# Side-chain changes in a minibinder against a PadR-like transcriptional regulator

The target was a PadR-like family transcriptional regulator from Roseobacteraceae.

Target sequence: MRISGRPLEILLFLSNFPQESFAGYSLSKSLGISSGTLYPLLVKLEEAGLLDSQWEDGDPQELGRPRRRYYKVNGQGIAALNEKMRSIHPQFEPVVTGDPVINSVLGAK

Starting binder sequence: DDKKEQEKLIEKAFKLYKKMQKLRKEFEKIISKNNNISDAFEDYLMDIYSEIIRILVLLIDEPKDNEEMEKLIKELKIKIKEFEKELEKKKKQ

Structure prediction before any mutation:
């Protein structure tokens, strides 16, 4: 899979919050990418092994809404991003996992 | 030379990205000490990141008019300065 355009944008965004899982609607809003464009790209990125997804735990009746599918970049996704970015800008500082408090605060939403 | 101008724009965008990483760390210090940070302020941080990332991707992978890209970078610098000012106000509260 080529990492360019919207796929690159998705990976770069998720890699700034590597400990966080994002619902598709939140990614659509944050990135300004329509759902019709975003979801096929998320499928392709997951099939490429660059991100993982999980359904939300819990019963829809207890949640008061349908379960959401959440997406998170994985180690292969971060490695692929770092390789792409350093090929373009050798001084690009690699994304490091374990970023602090902001990831847990923003990603919980 | 268009190639040199594009490389300068990429460097400007990466400098803004690096500045936002520093401001993000200051933001994290405030959150750890204080619960008074609004959701709107956190959303502003996220919006700035999304704009930086979009500009970087456009410069890297999608040919765009250099004058248009320079305008977007200038507008983003203004937003970053506004965020920095609001962050300084929160530190003093």
């Amino acid at each position: 899979m080529r990492i360019s355009g919207r796929p690159l944008e998705i990976l770069l965004f998720l890699s700034n919050f590597p400990q966080e899982s994002f619902a598709g609607y939140s990614l659509s809003k944050s990135l300004g990418i329509s759902s019709g464009t975003l979801y096929p790209l998320l499928v392709k990125l997951e099939e490429a092994g660059l991100l993982d997804s999980q359904w939300e735990d819990g019963d829809p009746q207890e949640l008061g809404r349908p379960r959401r599918r959440y997406y998170k970049v994985n180690g292969q996704g971060i490695a692929a991003l770092n390789e792409k970015m350093r090929s373009i800008h050798p001084q690009f500082e690699p994304v490091v996992t374990g970023d602090p408090v902001i990831n847990s605060v923003l990603g919980a939403k | 030379d268009d190639k040199k101008e594009q490389e300068k724009l990429i460097e400007k965008a990466f400098k803004l990205y690096k500045k936002m990483q520093k401001l993000r760390k200051e933001f994290e210090k405030i959150i750890s000490k204080n619960n008074n940070i609004s959701d709107a302020f956190e959303d502003y941080l996220m919006d700035i990141y999304s704009e930086i990332i979009r500009i970087l991707v456009l410069l890297i992978d999608e040919p765009k008019d250099n004058e248009e890209m320079e305008k977007l970078i200038k507008e983003l610098k203004i937003k970053i300065k506004e965020f920095e000012k609001e962050l300084e106000k929160k530190k003093k509260q």

Nothing was assayed, and all structures and effects on binding are model predictions.

## M46->F

The M46->F mutant was predicted to bind the target better than the starting design. In the binder's second helix, M46 had lain against target F13, F17, F22 and L106. Phenylalanine kept the aromatic partners and met K109 in place of L106, with small contact shifts elsewhere. A rigid ring probably suited this phenylalanine cluster better than a flexible chain. The mutant became the current lead.

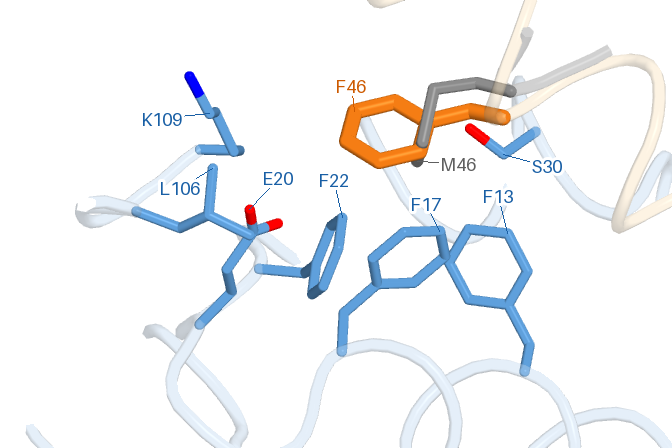
M46->F near target F13, F17, F22, L106 and K109, with the old side chain gray, the new one orange and target residues blue. Dashes in these pictures mark polar contacts in a single prediction; a bond that most other predictions lack is treated as absent in the text.

## F14->L

With F14->L included, the binder was expected to underperform the current lead. F14, in the binder's first helix, contacted target M85, H89 and F92. Leucine retained H89 and F92 but no longer reached M85, suggesting that a smaller aliphatic group filled the site less completely. F14 was kept.

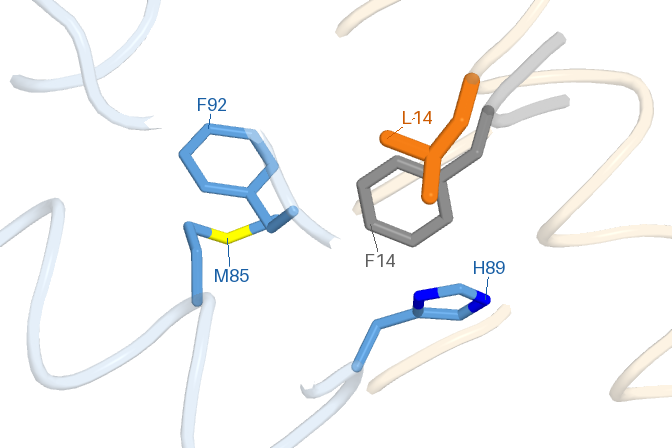
F14->L beside target M85, H89 and F92.

## I10->Y

In predicted binding, I10->Y left the binder on par with the current lead. I10, in the first helix, only grazed target H89, whereas tyrosine rested against it. Binder R54 also gained packing with target E9, but binder F14 lost target M85. These effects may have offset each other, and the change was not adopted.

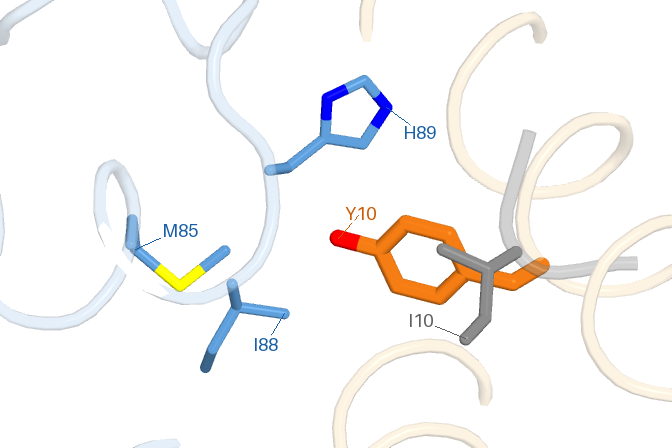
I10->Y with target M85, I88 and H89.

## D61->N

The modelled interface after D61->N was less stable than that of the current lead. D61, in the second helix, made only marginal contact with target S4 and G5, and asparagine added an equally faint one with L8. These contacts did not explain the decline. One possibility was that a negative charge suited the start of the target helix near G5, where backbone NH groups are typically exposed. D61 stayed.

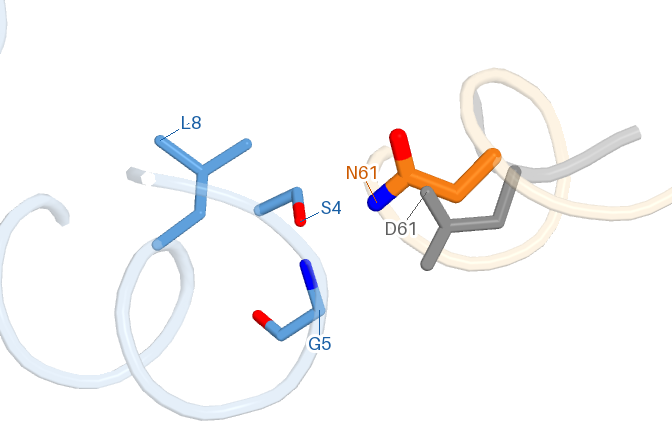
D61->N near target S4, G5 and L8.

## E28->Q

All told, the E28->Q mutant was predicted to bind no differently from the current lead. E28, in the first helix, leaned on target I102, while glutamine found no lasting partner. Elsewhere, binder D43 formed a salt bridge with target K29. The I102 contact was either dispensable or compensated, and the change was not carried forward.

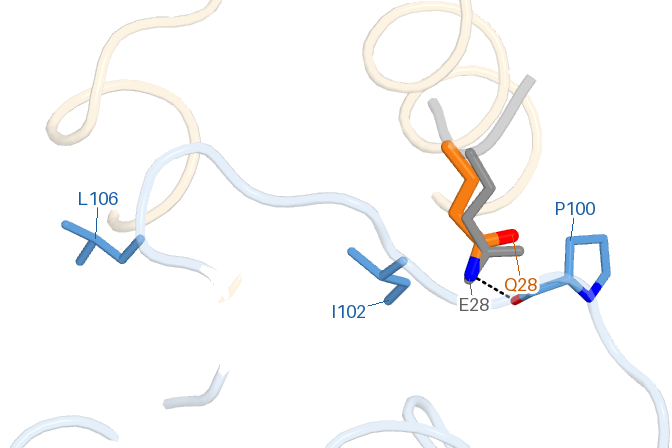
E28->Q with target P100, I102 and L106.

## Q21->E

The Q21->E mutant was predicted to bind the target worse than the current lead. Q21, in the first helix, hydrogen-bonded to target N16, and glutamate made no persistent contact. Although similar in shape, a carboxylate lacks the amide's hydrogen-bond donor and is costlier to withdraw from water, either of which could explain the loss. Q21 was retained.

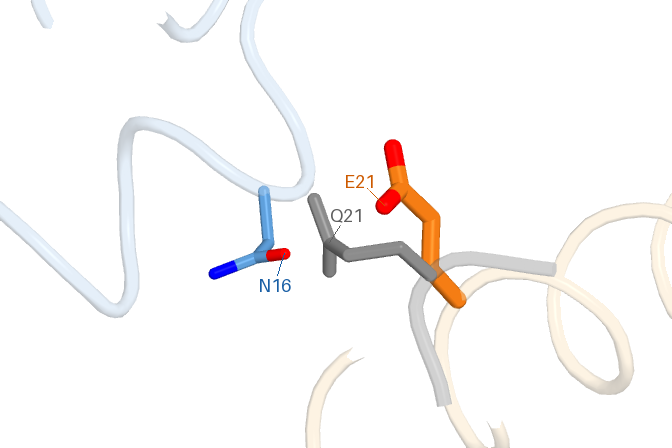
Q21->E next to target N16.

## I10->Q

With I10->Q in place, the binder was expected to track the current lead closely. Glutamine exchanged a slight contact with target H89 for a slight one with I88. Other contacts rearranged: binder F27 and E28 reached target F17, for example, while binder R54 lost its salt bridge to target E9. Together with the tyrosine result, this suggested a tolerant, peripheral position. I10 remained.

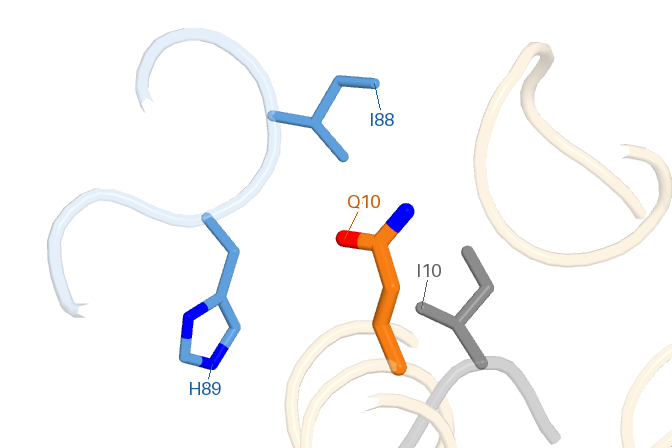
I10->Q near target I88 and H89.

## L45->E

In terms of predicted binding, L45->E made the binder far inferior to the current lead. L45, in the second helix, sat against target F17. Glutamate hardly reached that ring, and binder Y17 also lost contact with target F92. Replacing a hydrophobic contact with a charge beside a nonpolar surface was the likely cause. The change was rejected.

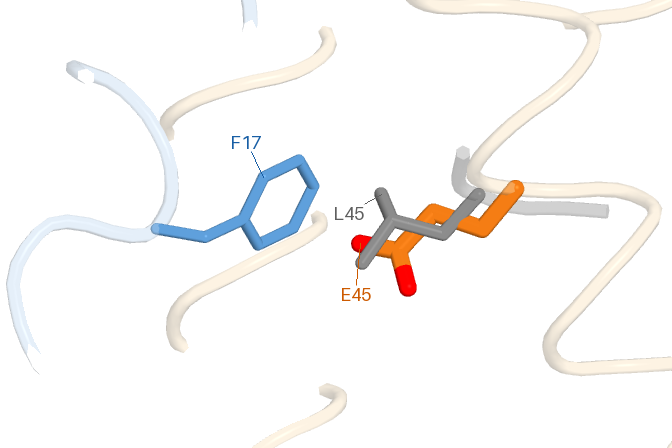
L45->E beside target F17.

## L45->M

The interface after L45->M was computed to be less stable than in the current lead, though the penalty was smaller than with glutamate. Methionine preserved the contact with target F17, so the contacts alone did not account for the decline. Branched leucine may have fitted more snugly, or cost less to immobilize than the flexible methionine. L45 was kept.

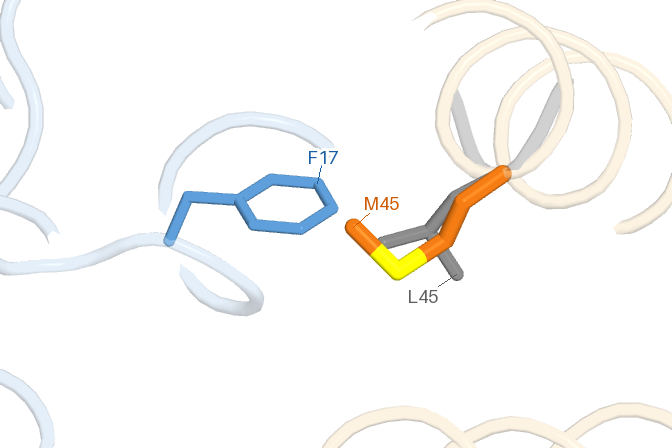
L45->M beside target F17.

## F14->A

Overall, the F14->A mutant was predicted to bind much more weakly than the current lead. Alanine lost target M85 and H89, keeping only F92. The binder settled into a different position, and its L56 came against target F92. The decline from phenylalanine through leucine to alanine suggested that bulk at this site helped anchor the binder. F14 was again retained.

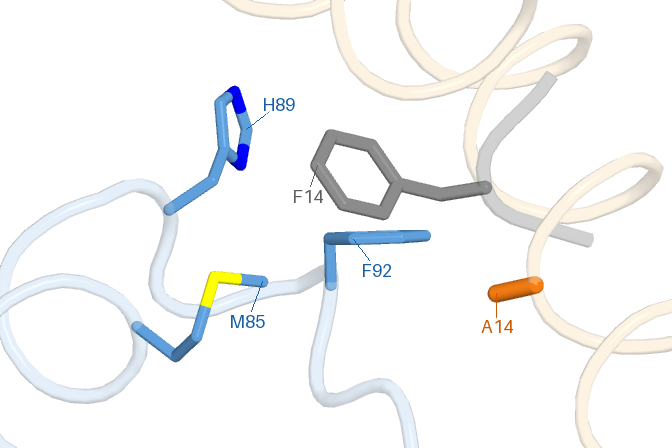
F14->A with target M85, H89 and F92.

## Y17->W

The Y17->W mutant was predicted to bind worse than the current lead. Binder Y17, in the first helix, contacted target L12, N16 and F92 and hydrogen-bonded to N16. Tryptophan kept the packing but not the hydrogen bond, and binder R24 lost its own bond to the N16 backbone. The larger ring, lacking a hydroxyl, apparently disturbed the polar network around N16. The change was discarded.

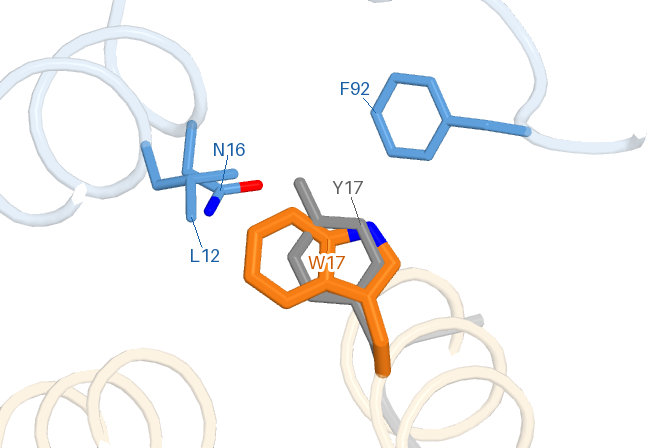
Y17->W among target L12, N16 and F92.

## V57->A

Carrying V57->A, the binder was expected to fall far short of the current lead. V57, in the second helix, nestled against target G5, L8 and E9, whereas alanine reached only E9. Because glycine has no side chain, valine probably filled a shallow hollow on the target helix that a methyl group left open. V57 stayed.

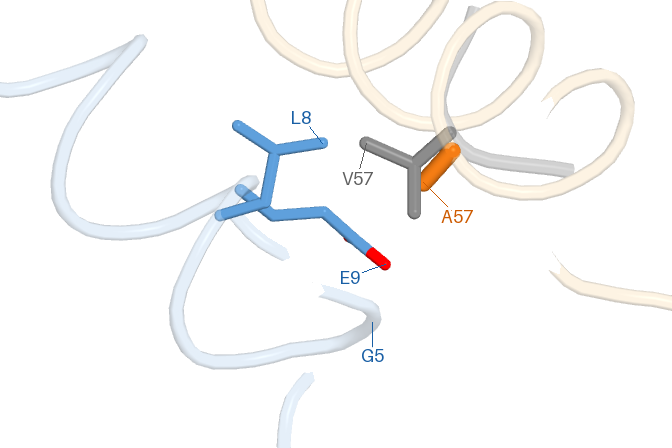
V57->A against target G5, L8 and E9.

## S50->Q

For predicted binding, S50->Q made the binder inferior to the current lead. S50, in the second helix, touched target L31 and hydrogen-bonded to the backbone of S30. Glutamine kept L31 but bonded to the G32 backbone instead. Binder I60 gained target L8 and M85, while binder Y17, F46 and Y49 lost target F92, F22 and F17, respectively. The longer side chain may have pushed these aromatic contacts apart, and it was not adopted.

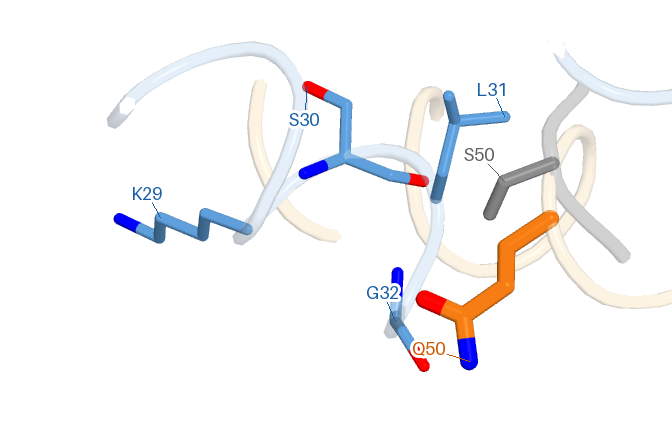
S50->Q near target S30, L31 and G32.

## F46->Q

The predicted interface after F46->Q was less stable than that of the current lead. The contacts of F46 with target F13, F17, F22 and K109 gave way to glancing ones with F17 and S30, and binder R54 lost its salt bridge to target E9. Both methionine and phenylalanine had engaged the aromatic cluster, so a polar amide appeared poorly matched to it. F46 was kept.

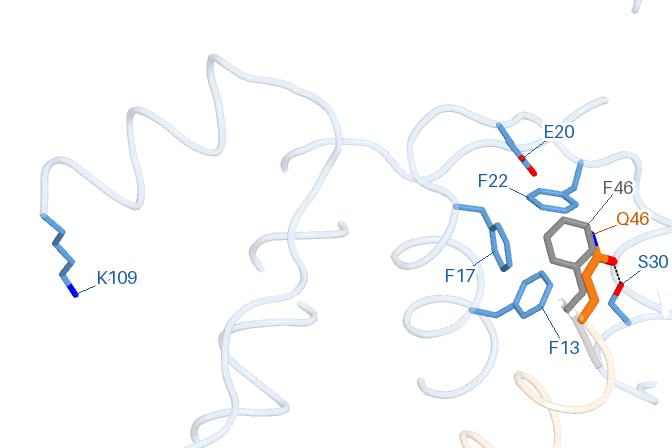
F46->Q with target F13, F17, F22, S30 and K109.

## Y49->M

All told, the Y49->M mutant was predicted to bind more strongly than the current lead. Y49, in the second helix, contacted target F13, N16 and F17, and methionine kept N16 and F17. Binder S50 now met target F13 and binder D43 formed a salt bridge with target K29, although binder Y17 lost target F92. The slimmer side chain may have let its neighbors seat better. The salt bridge was an uncertain explanation, having also appeared with E28->Q without a net gain. This mutant, which also carried M46->F, became the current lead.

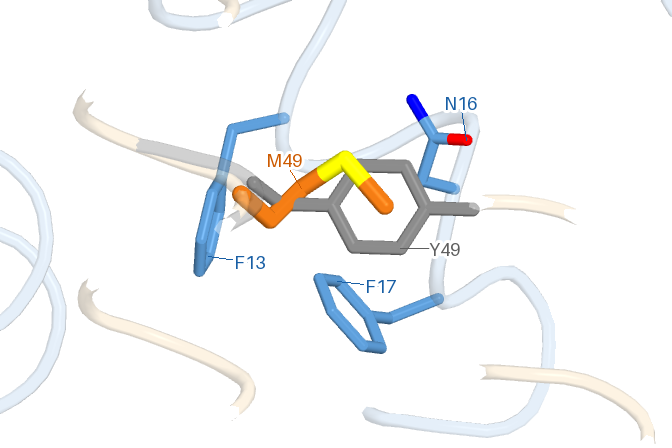
Y49->M beside target F13, N16 and F17.

## E11->S

The E11->S mutant was predicted to bind about as well as the current lead. E11, in the first helix, hydrogen-bonded to target H89, while the shorter serine had no consistent partner. The bond probably contributed little, as is common where water competes for polar groups. E11 was left in place.

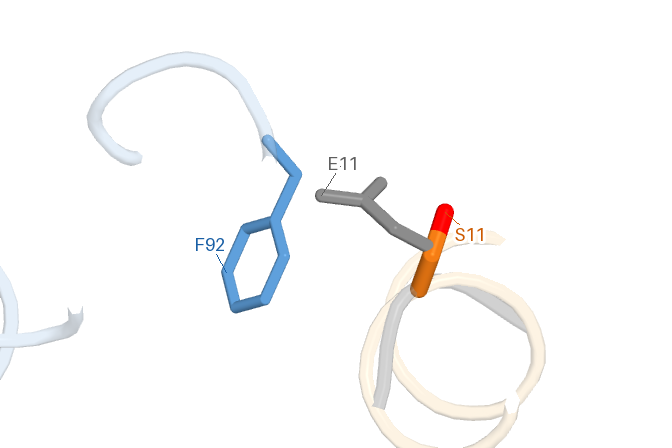
E11->S with target F92, the previous binder superimposed on the new pose.

## I60->V

With I60->V included, the binder was expected to match the current lead closely. I60, in the second helix, lay against target I88, and valine preserved that contact. Either branched hydrophobic side chain seemed sufficient, and the change was not carried forward.

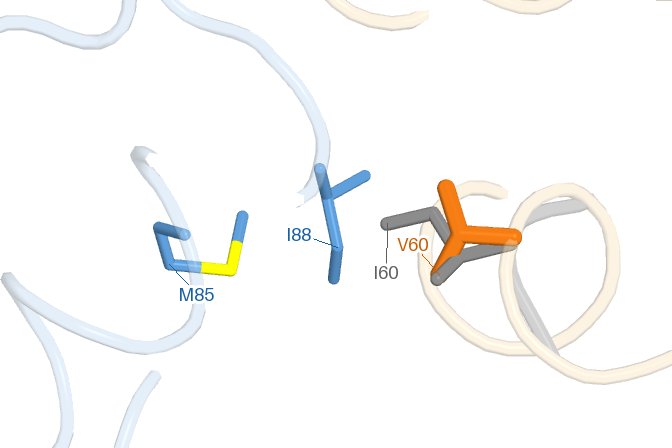
I60->V near target M85 and I88.

## The design with M46->F and Y49->M

The best design overall combined M46->F and Y49->M. It was predicted to bind far better than the starting design, and its interface was modelled with confidence.

Final binder sequence: DDKKEQEKLIEKAFKLYKKMQKLRKEFEKIISKNNNISDAFEDYLFDIMSEIIRILVLLIDEPKDNEEMEKLIKELKIKIKEFEKELEKKKKQ

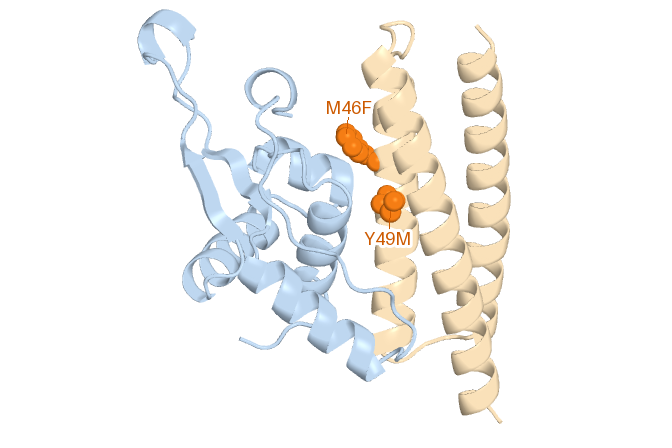
The whole final complex, with the target pale blue, the binder pale orange and the side chains that differ from the start shown as orange spheres.

## What the predictions favored at this target

The predictions favored closely fitted nonpolar side chains over the target's F13, F17 and F22. On the binder, phenylalanine was preferred at 46, leucine at 45 and methionine at 49. Glutamate at 45 and glutamine at 46 were unfavorable, and even methionine at 45 fell short. Larger was not always better, since methionine outperformed tyrosine at 49, and serine, which bonded to the target's S30 backbone, outperformed glutamine at 50.

Binder F14, against target M85, H89 and F92, and binder V57, against target G5, L8 and E9, appeared to be anchors. The former favored a large aromatic ring and the latter a compact branched side chain, and alanine at either carried a large predicted penalty. Binder I53 also contacted target E9, L12 and F13 but was not varied.

Target N16 favored hydrogen-bonding partners, supplied by binder Y17, Q21 and the unvaried R24. Tryptophan at 17 and glutamate at 21 each broke part of that network and weakened predicted binding. Aspartate was preferred to asparagine at binder position 61, where it bonded to the target's G5 backbone in the final model. Binder positions 10, 11, 28 and 60 tolerated the changes tried. The predictions thus favored keeping the anchors and the hydrogen bonds to target N16 intact, refining the fit around the aromatic cluster, and avoiding charged or amide side chains pressed against its rings.